Side-chain substitutions in a minibinder against a Rhodococcus DUF3846 domain-containing protein

Target sequence: MKKIRCIVIPADLEVEVDTLEFFEGDLSAMQGLVGGLVQAVDLEQQKATLWFNESGKIEHLPKNQRATMELWSSDSRWRFQDFVAGNAFITGLADEDGASTSVPQELVDLMLSTAKYRAEVTTLNDEDSWSGNNLVFDNYWDASHSVLELASRWQLVKEVRIVAA

Starting binder: QDVLDQLDAVLDFFGPDDFDDEVFEQVLGDEDFLEELFGNPDLPERFPDHPGFLERLQRFYEKMLERERRQ

This is the structural model for those sequences.
Amino acid sequence: MKKIRCIVIPADLEVEVDTLEFFEGDLSAMQGLVGGLVQAVDLEQQKATLWFNESGKIEHLPKNQRATMELWSSDSRWRFQDFVAGNAFITGLADEDGASTSVPQELVDLMLSTAKYRAEVTTLNDEDSWSGNNLVFDNYWDASHSVLELASRWQLVKEVRIVAA
Amino acid sequence: QDVLDQLDAVLDFFGPDDFDDEVFEQVLGDEDFLEELFGNPDLPERFPDHPGFLERLQRFYEKMLERERRQ
């Protein structure tokens, strides 16, 4: 049996984001984390998978603003189209056999071990260059909120990301 | 107005003082957007605290149009 590491993102903003380990393939542990049957969405930009309750909206679980912003930042197809309800967690992408892997260490370091953040965008004018100003945030989620506010109102935005300042 | 709201969002995120010609090109360098923006009669009233920024953006737009006429 193989332990894997995930990032847990509670829906309650008063509860901090943190890491947790569980045994790969332990469906009961995964379902316990989200409070029901799990749904998975890959976060291609971060090479990770976001997990949440598949019936969370039907069960009227509280909106998970932090997990929703993470989904919207990573995958423009979801951006402003849907949201995550209830507690969520992030693993690495499944391997060739479909087994879950540990969340990438660089994402853990970014979310939990970084003091200052910047937000950056690409635009339709230059999809290969990232632009940000010198605004610096103390909180990953404030940076994410700021850049998603821009994306919701500025149609030239293509991709967004949060980086260490 | 939709274009005015878009410019407001850009200025909230980037700040008017952070724009040089390269940033104008990358962030606001869309001819259709700039044409609609500068054709909007409410533009000066919506951004009364940024007349210098609007003047710089207008000069950038004029340079963009001049480049295209030469082609």

None of these binders was made or assayed; all structures and effects on binding are predictions.

Trial 1. Phe13→Tyr, Glu25→Ile, Leu28→Ala and Phe33→Arg were together computed to be strongly unfavorable, with no reliable binding pose. In helix 1 of the starting binder, Phe13 had packed against target Ala119, Ser146, Val147 and Leu150, while Leu28 and Phe33 lay against target Trp154. A hydroxyl may have suited the largely nonpolar patch poorly, but the shorter alanine and charged arginine could also have removed cover from Trp154.

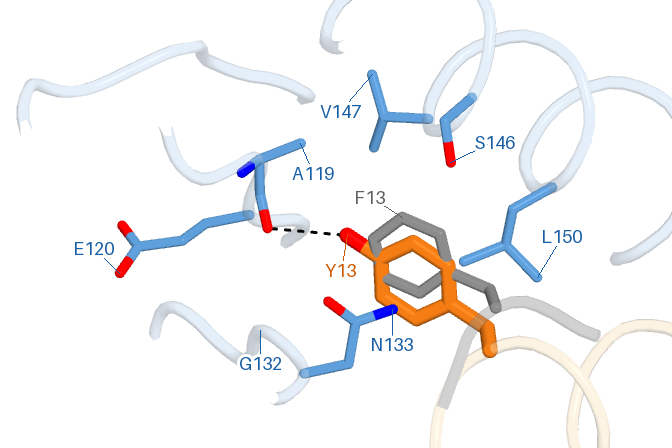
Phe13→Tyr near target Ala119, Ser146, Val147 and Leu150, with the old side chain gray, the new one orange and target residues blue. Only one of the repeated predictions is pictured each time, with dashes for its possible hydrogen bonds; the text goes by what most predictions agree on, which may be fewer bonds.

Trial 2. The predicted effect of Val10→Ile, Pro44→Glu, His50→Tyr and Phe60→Tyr was neutral, and they were not kept. Ile10 packed on target Trp154 as valine had, and the other three positions made no lasting target contact. Some hydrogen bonds from binder Glu25 and Gln26 disappeared without apparent net cost.

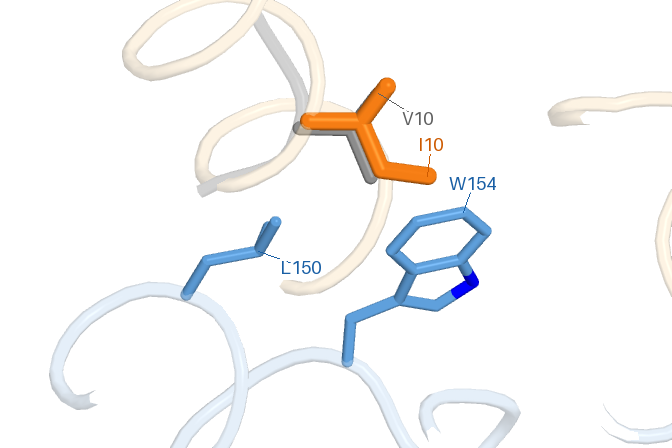
Val10→Ile beside target Leu150 and Trp154.

Trial 3. Phe13→Leu, Asp18→Ser, Gln26→Tyr and Phe33→Ile were expected to hurt badly. No dependable complex emerged. Two aromatic rings that had rested on the target became smaller aliphatic groups, and helix 2 lost Gln26, which had hydrogen-bonded to target Ser129 and Ser131. Asp18 had only grazed the target, making it a less likely cause.

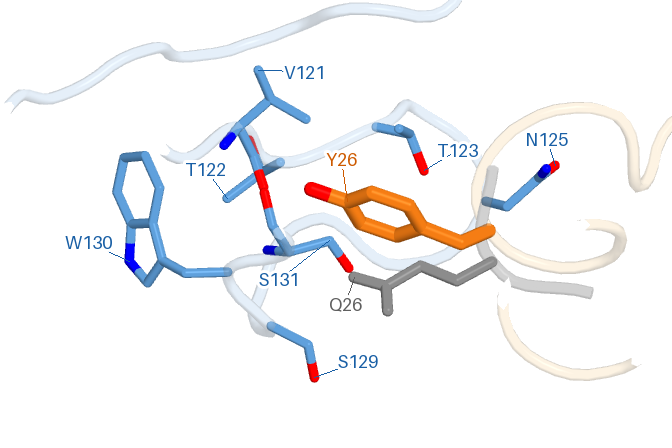
Gln26→Tyr, overlaid on the earlier pose, near target Thr123, Asn125, Ser129 and Ser131.

Trial 4. For Gln6→Ile with Phe13→Gln, the predicted effect was strongly negative, and the binder's placement became uncertain. Gln6 had packed on target Trp154 and Gln155 and hydrogen-bonded to the Gln155 backbone, which an isoleucine side chain cannot do. Gln13 offered a polar amide to a mostly hydrophobic patch. Either mismatch might have sufficed.

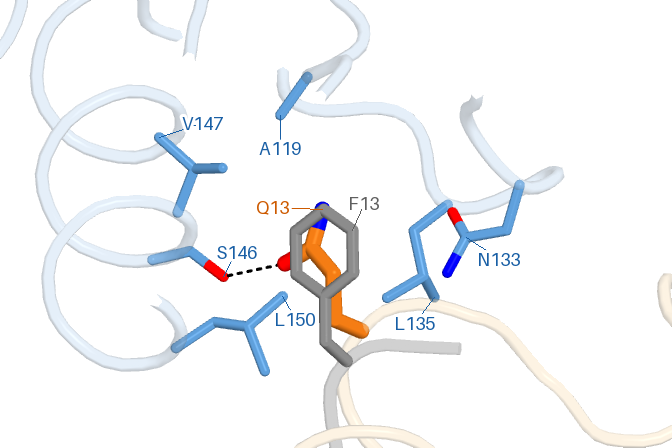
Phe13→Gln near target Ala119, Asn133, Val147 and Leu150.

Trial 5. Phe13→Trp, Gln26→His, Asp30→Asn and Glu35→Arg were computed to be favorable and gave the new working design. Trp13 retained the old ring's contacts and added packing on target Asn133. His26 preserved glutamine's hydrogen bonds while packing on target Asp126, Ser129 and Ser131. Loop residue Asn30 gained a hydrogen bond to target Asn125, although binder Glu25 and Gly29 lost theirs, and Arg35 stayed off the interface. Broader ring contacts plausibly helped, but no substitution was tested alone.

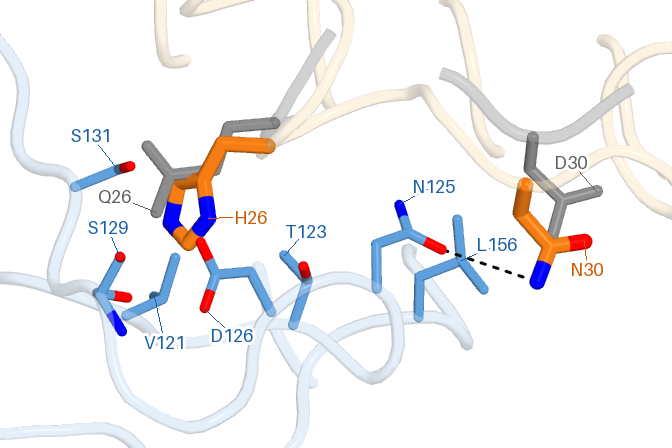
Gln26→His and Asp30→Asn near target Asn125, Asp126, Ser129, Ser131 and Leu156.

Trial 6. Asp8→Trp, His26→Gln, Leu28→Tyr and Asn30→Trp were expected to hurt severely, leaving no trustworthy pose. Asp8 had formed a salt bridge with target Arg153, and Asn30 a hydrogen bond with target Asn125. Tryptophan removed the charge from one site and put bulk in both. Glutamine had already been accommodated at position 26, so the new aromatics seemed likelier culprits.

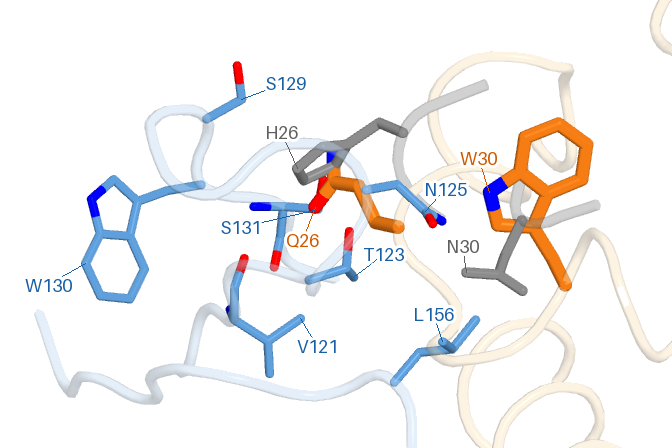
His26→Gln and Asn30→Trp, overlaid on the earlier pose, near target Asn125, Ser129, Ser131 and Leu156.

Trial 7. Asp18→Asn and Val23→Leu had a positive predicted effect and entered the working design. Loop residue 18 lost its charge but still only brushed target Asn134, while the longer Leu23 in helix 2 just reached target Ser131. These faint contacts did not explain the gain.

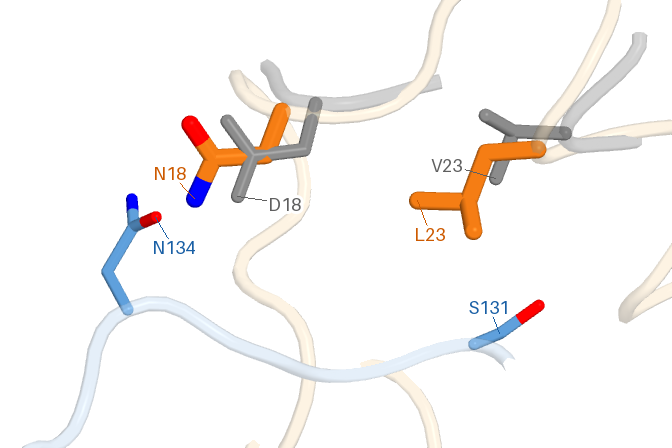
Asp18→Asn and Val23→Leu near target Ser131 and Asn134.

Trial 8. Asp5→Lys, Trp13→Ala, Val27→Phe and Gly29→Val were computed to be highly unfavorable. The model could not place the binder with confidence. Trp13 had covered target Ala119, Gly132, Asn133, Val147 and Leu150 and hydrogen-bonded to Ser146; a methyl group would leave much of that surface bare. Lys5 might also have repelled target Arg153, and Phe27 might have crowded target Trp154.

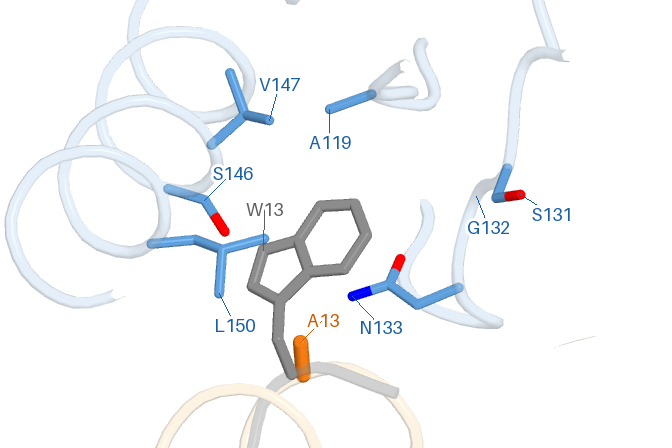
Trp13→Ala, overlaid on the earlier pose, near target Ala119, Asn133, Ser146, Val147 and Leu150.

Trial 9. A large negative effect was predicted for Gln6→Tyr with Ala9→Trp, and no convincing pose remained. Both sat on helix 1, where Gln6 had bonded to the target Gln155 backbone and Ala9 had packed on target Arg153. Two large rings may have held the helix away from this surface.

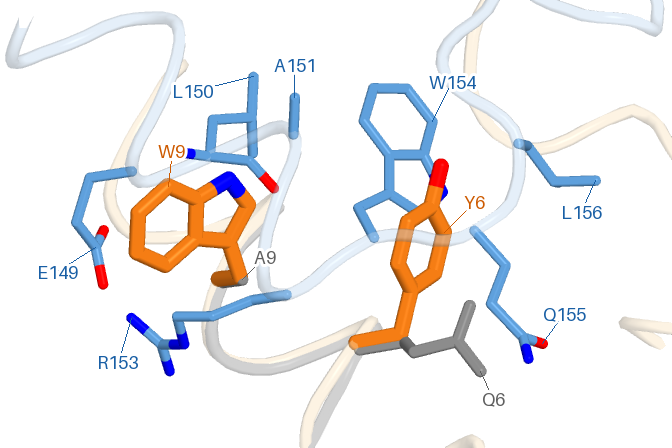
Gln6→Tyr and Ala9→Trp, overlaid on the earlier pose, near target Arg153, Trp154 and Gln155.

Trial 10. Gln6→His, Trp13→Tyr, His26→Ser and Asn30→His were expected to hurt greatly, with the binding mode left unresolved. All four replaced hydrogen-bonding interface residues. Serine was probably too short to reproduce His26's contacts with target Asp126 and Ser129. Tyrosine at position 13 again accompanied a lost pose, though again with other substitutions.

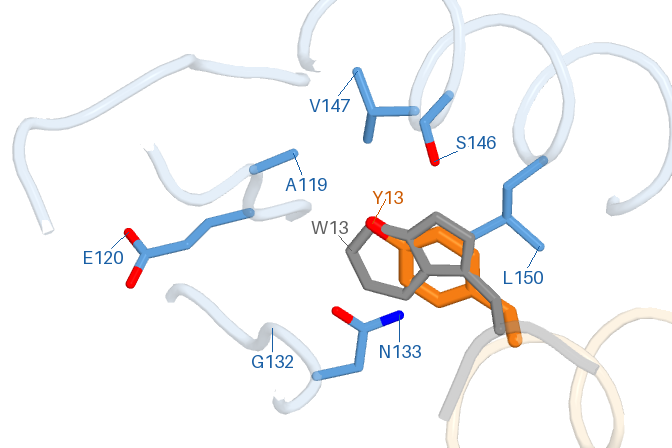
Trp13→Tyr near target Ala119, Asn133, Ser146, Val147 and Leu150.

Trial 11. The set Asp8→Glu, Trp13→Phe, Asn18→Asp and His26→Arg was computed to be markedly unfavorable. Glu8 kept the salt bridge to target Arg153, but Phe13 lacked tryptophan's contacts with target Gly132 and Ser146. Arg26 hydrogen-bonded to target Ser131 instead of Asp126 and no longer packed on Ser129. Binder Phe33 also left target Leu156. Reduced ring packing may have contributed, as may the reversal at position 18.

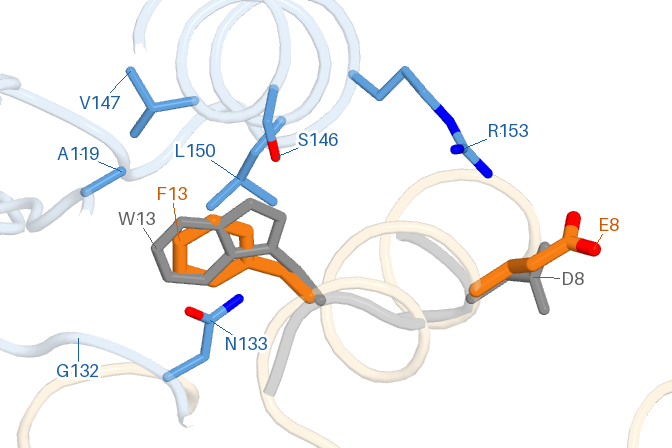
Trp13→Phe and Asp8→Glu near target Gly132, Ser146, Leu150 and Arg153.

Trial 12. Gln1→Arg, Val3→Ile, Val10→Ile and Asp20→Thr were expected to make little difference, so the working design stood. N-terminal Arg1 added packing on target Arg153 to the existing Gln155 contact, and Ile10 again matched valine against target Trp154. Positions 3 and 20 had no persistent contacts. Binder Trp13 lost its hydrogen bond to target Ser146, suggesting that bond was dispensable.

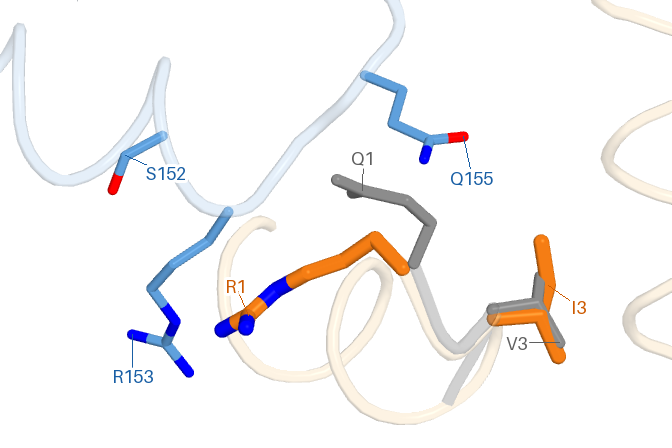
Gln1→Arg and Val3→Ile with target Ser152, Arg153 and Gln155.

Trial 13. With Gln1→Met, Leu23→Ala, Glu25→Ile and Phe33→Thr, the predicted effect was sharply negative. Met1 packed on target Arg153 instead of Gln155, Ala23 fell short of target Ser131, and position 25 remained marginal. In helix 3, Thr33 lost the ring's contact with target Leu156, and binder Val27 lost its backbone bond to target Asn125. The missing hydrophobic packing at position 33 was one plausible cause.

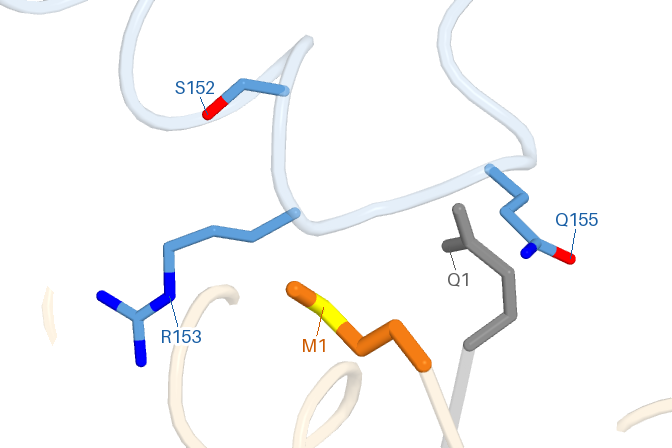
Gln1→Met near target Ser152, Arg153 and Gln155.

Trial 14. Asp5→Ser, Phe14→Glu, Leu23→Ala and Glu25→Leu were computed to be very unfavorable and yielded no credible pose. Only Phe14 had made substantial contact, packing on target Ser131, Gly132 and Trp154. A carboxylate there would probably have shed water without finding a compensating charge.

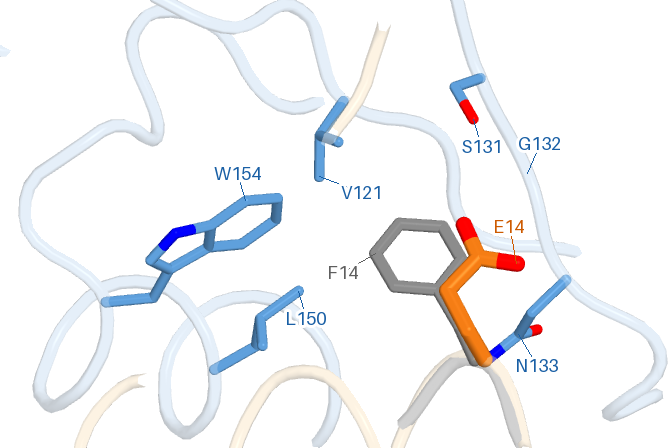
Phe14→Glu near target Ser131, Gly132, Leu150 and Trp154.

Trial 15. Asp5→Glu, Val27→Tyr, Gly29→Gln and Phe33→Trp were expected to hurt considerably. Positions 5 and 29 stayed peripheral, and Trp33 still lay on target Leu156. Tyr27 extended beyond target Trp154 to Thr123 and Ser131, while binder Phe14 lost Ser131 and binder Trp13 lost Gly132 and its Ser146 hydrogen bond. Crowding was possible, but the contacts gave no clear explanation for so large a decline.

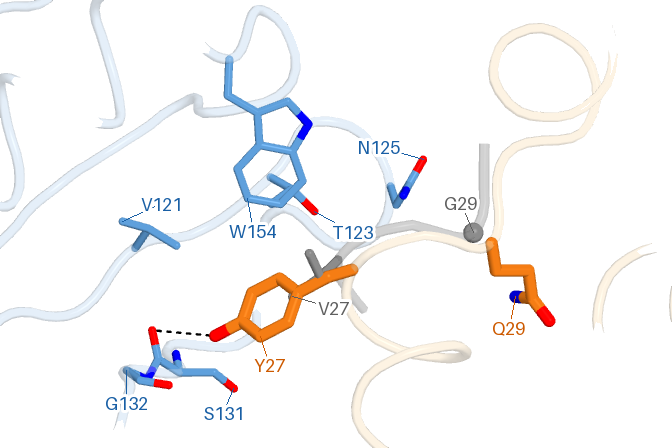
Val27→Tyr and Gly29→Gln near target Thr123, Asn125, Ser131 and Trp154.

Trial 16. The predicted effect of Gln1→Arg, Phe14→Leu, Leu28→Met and Asn30→Thr was strongly negative. Arg1 and Leu14 held no stable contact, and Met28 and Thr30 only skimmed target Leu156. The hydrogen bonds from binder positions 27 and 30 to target Asn125 vanished, as did Phe33's packing. Leucine's lost contact with target Trp154 suggested that position 14 needed a ring's reach as well as hydrophobicity.

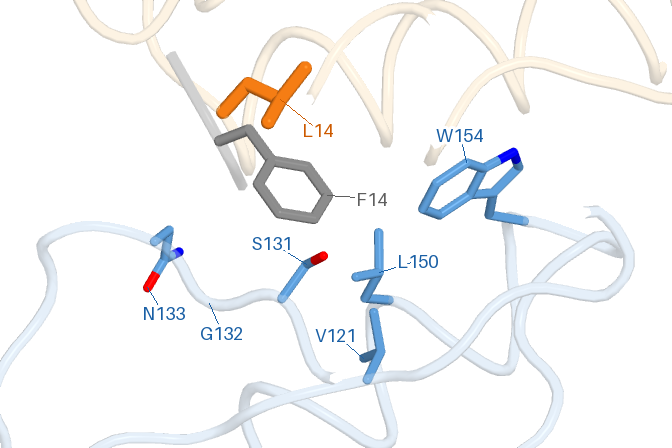
Phe14→Leu near target Ser131, Gly132, Leu150 and Trp154.

Trial 17. Gln1→Arg, Asp12→Glu, His26→Phe and Val27→Ala were expected to help and were carried into the working design. Phe26 gave up histidine's hydrogen bond to target Asp126 but spread across Val121, Thr122, Thr123, Asp126, Ser129 and Ser131, keeping its backbone bonds to Thr123 and Asn125. Ala27 still touched target Trp154, Glu12 preserved the salt bridge to target Arg153, and Arg1 packed on Arg153 and Gln155. The broader packing at position 26 was the likeliest benefit, though it was not isolated. Binder Trp13 and Phe14 lost the same contacts as in trial 15, so those losses alone were unlikely to explain that result.

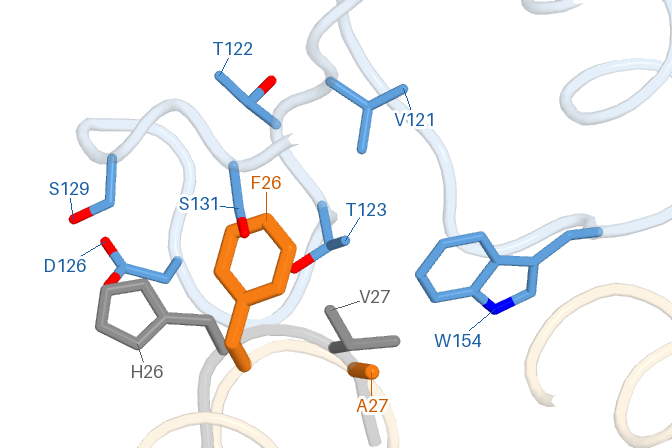
His26→Phe and Val27→Ala near target Val121, Thr123, Asp126, Ser129, Ser131 and Trp154.

Trial 18. Gln6→Asn, Glu12→Gly, Phe14→Arg and Leu23→Arg were computed to be heavily unfavorable, with no well-defined pose. Asparagine may have been too short for Gln6's hydrogen bonds to target Gln155. Glycine removed a salt bridge to target Arg153 and could have destabilized helix 1, while Arg14 put a charge where a ring had met target Trp154.

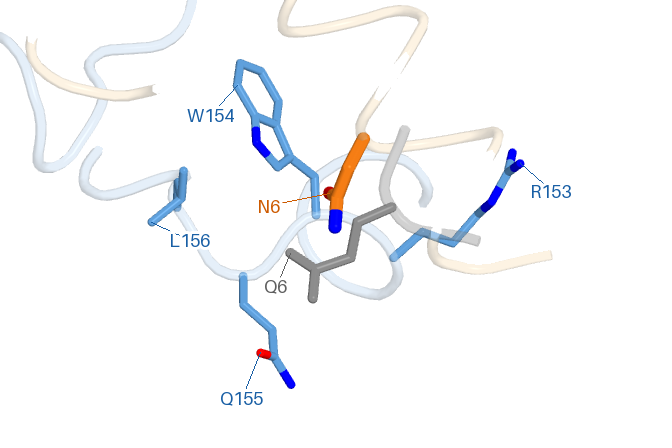
Gln6→Asn, overlaid on the earlier pose, near target Arg153, Trp154 and Gln155.

Trial 19. Ala9→Tyr with Trp13→His had a large negative predicted effect, and the pose was again unreliable. As in trial 9, a bulky ring replaced the alanine against target Arg153. Histidine, smaller and more polar than tryptophan, probably also covered target Val147 and Leu150 poorly.

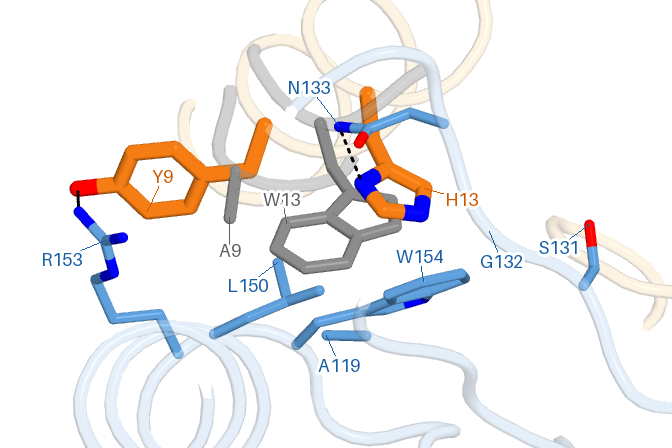
Trp13→His and Ala9→Tyr near target Ala119, Asn133, Leu150 and Arg153.

The best design came from trial 17 and included the substitutions retained from trials 5 and 7. It was predicted to be far better than the starting binder, with a confidently modelled interface.

Final binder: RDVLDQLDAVLEWFGPDNFDDELFEFALGNEDFLRELFGNPDLPERFPDHPGFLERLQRFYEKMLERERRQ

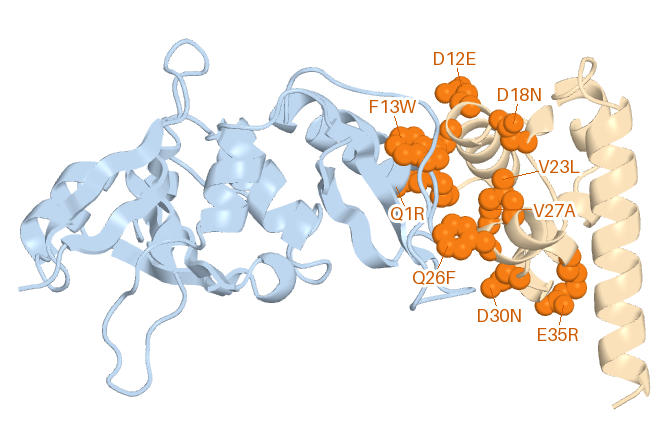
The final complex, with the target pale blue, the binder pale orange and side chains that differ from the start as orange spheres.

The predictions favored a binder carried by aromatic packing: Trp13 on target Ala119, Asn133, Val147 and Leu150; Phe14 on target Trp154; Phe26 across the target's Val121–Thr123 strand and adjoining loop; and Phe33, beside Asn30, on target Leu156. Around these, they favored Gln6 for hydrogen bonds to target Gln155, acidic residues at positions 8 and 12 for target Arg153, small side chains at 9 and 27, and valine or isoleucine at 10. Asn18 and Leu23 were favored as a pair, for unclear reasons.

Because substitutions always came in groups, the warnings for individual positions remained inferences. The predictions argued against small or strongly polar residues at 13, nonaromatic residues at 14 and 33, bulky rings at 9 and 27, and replacing Gln6.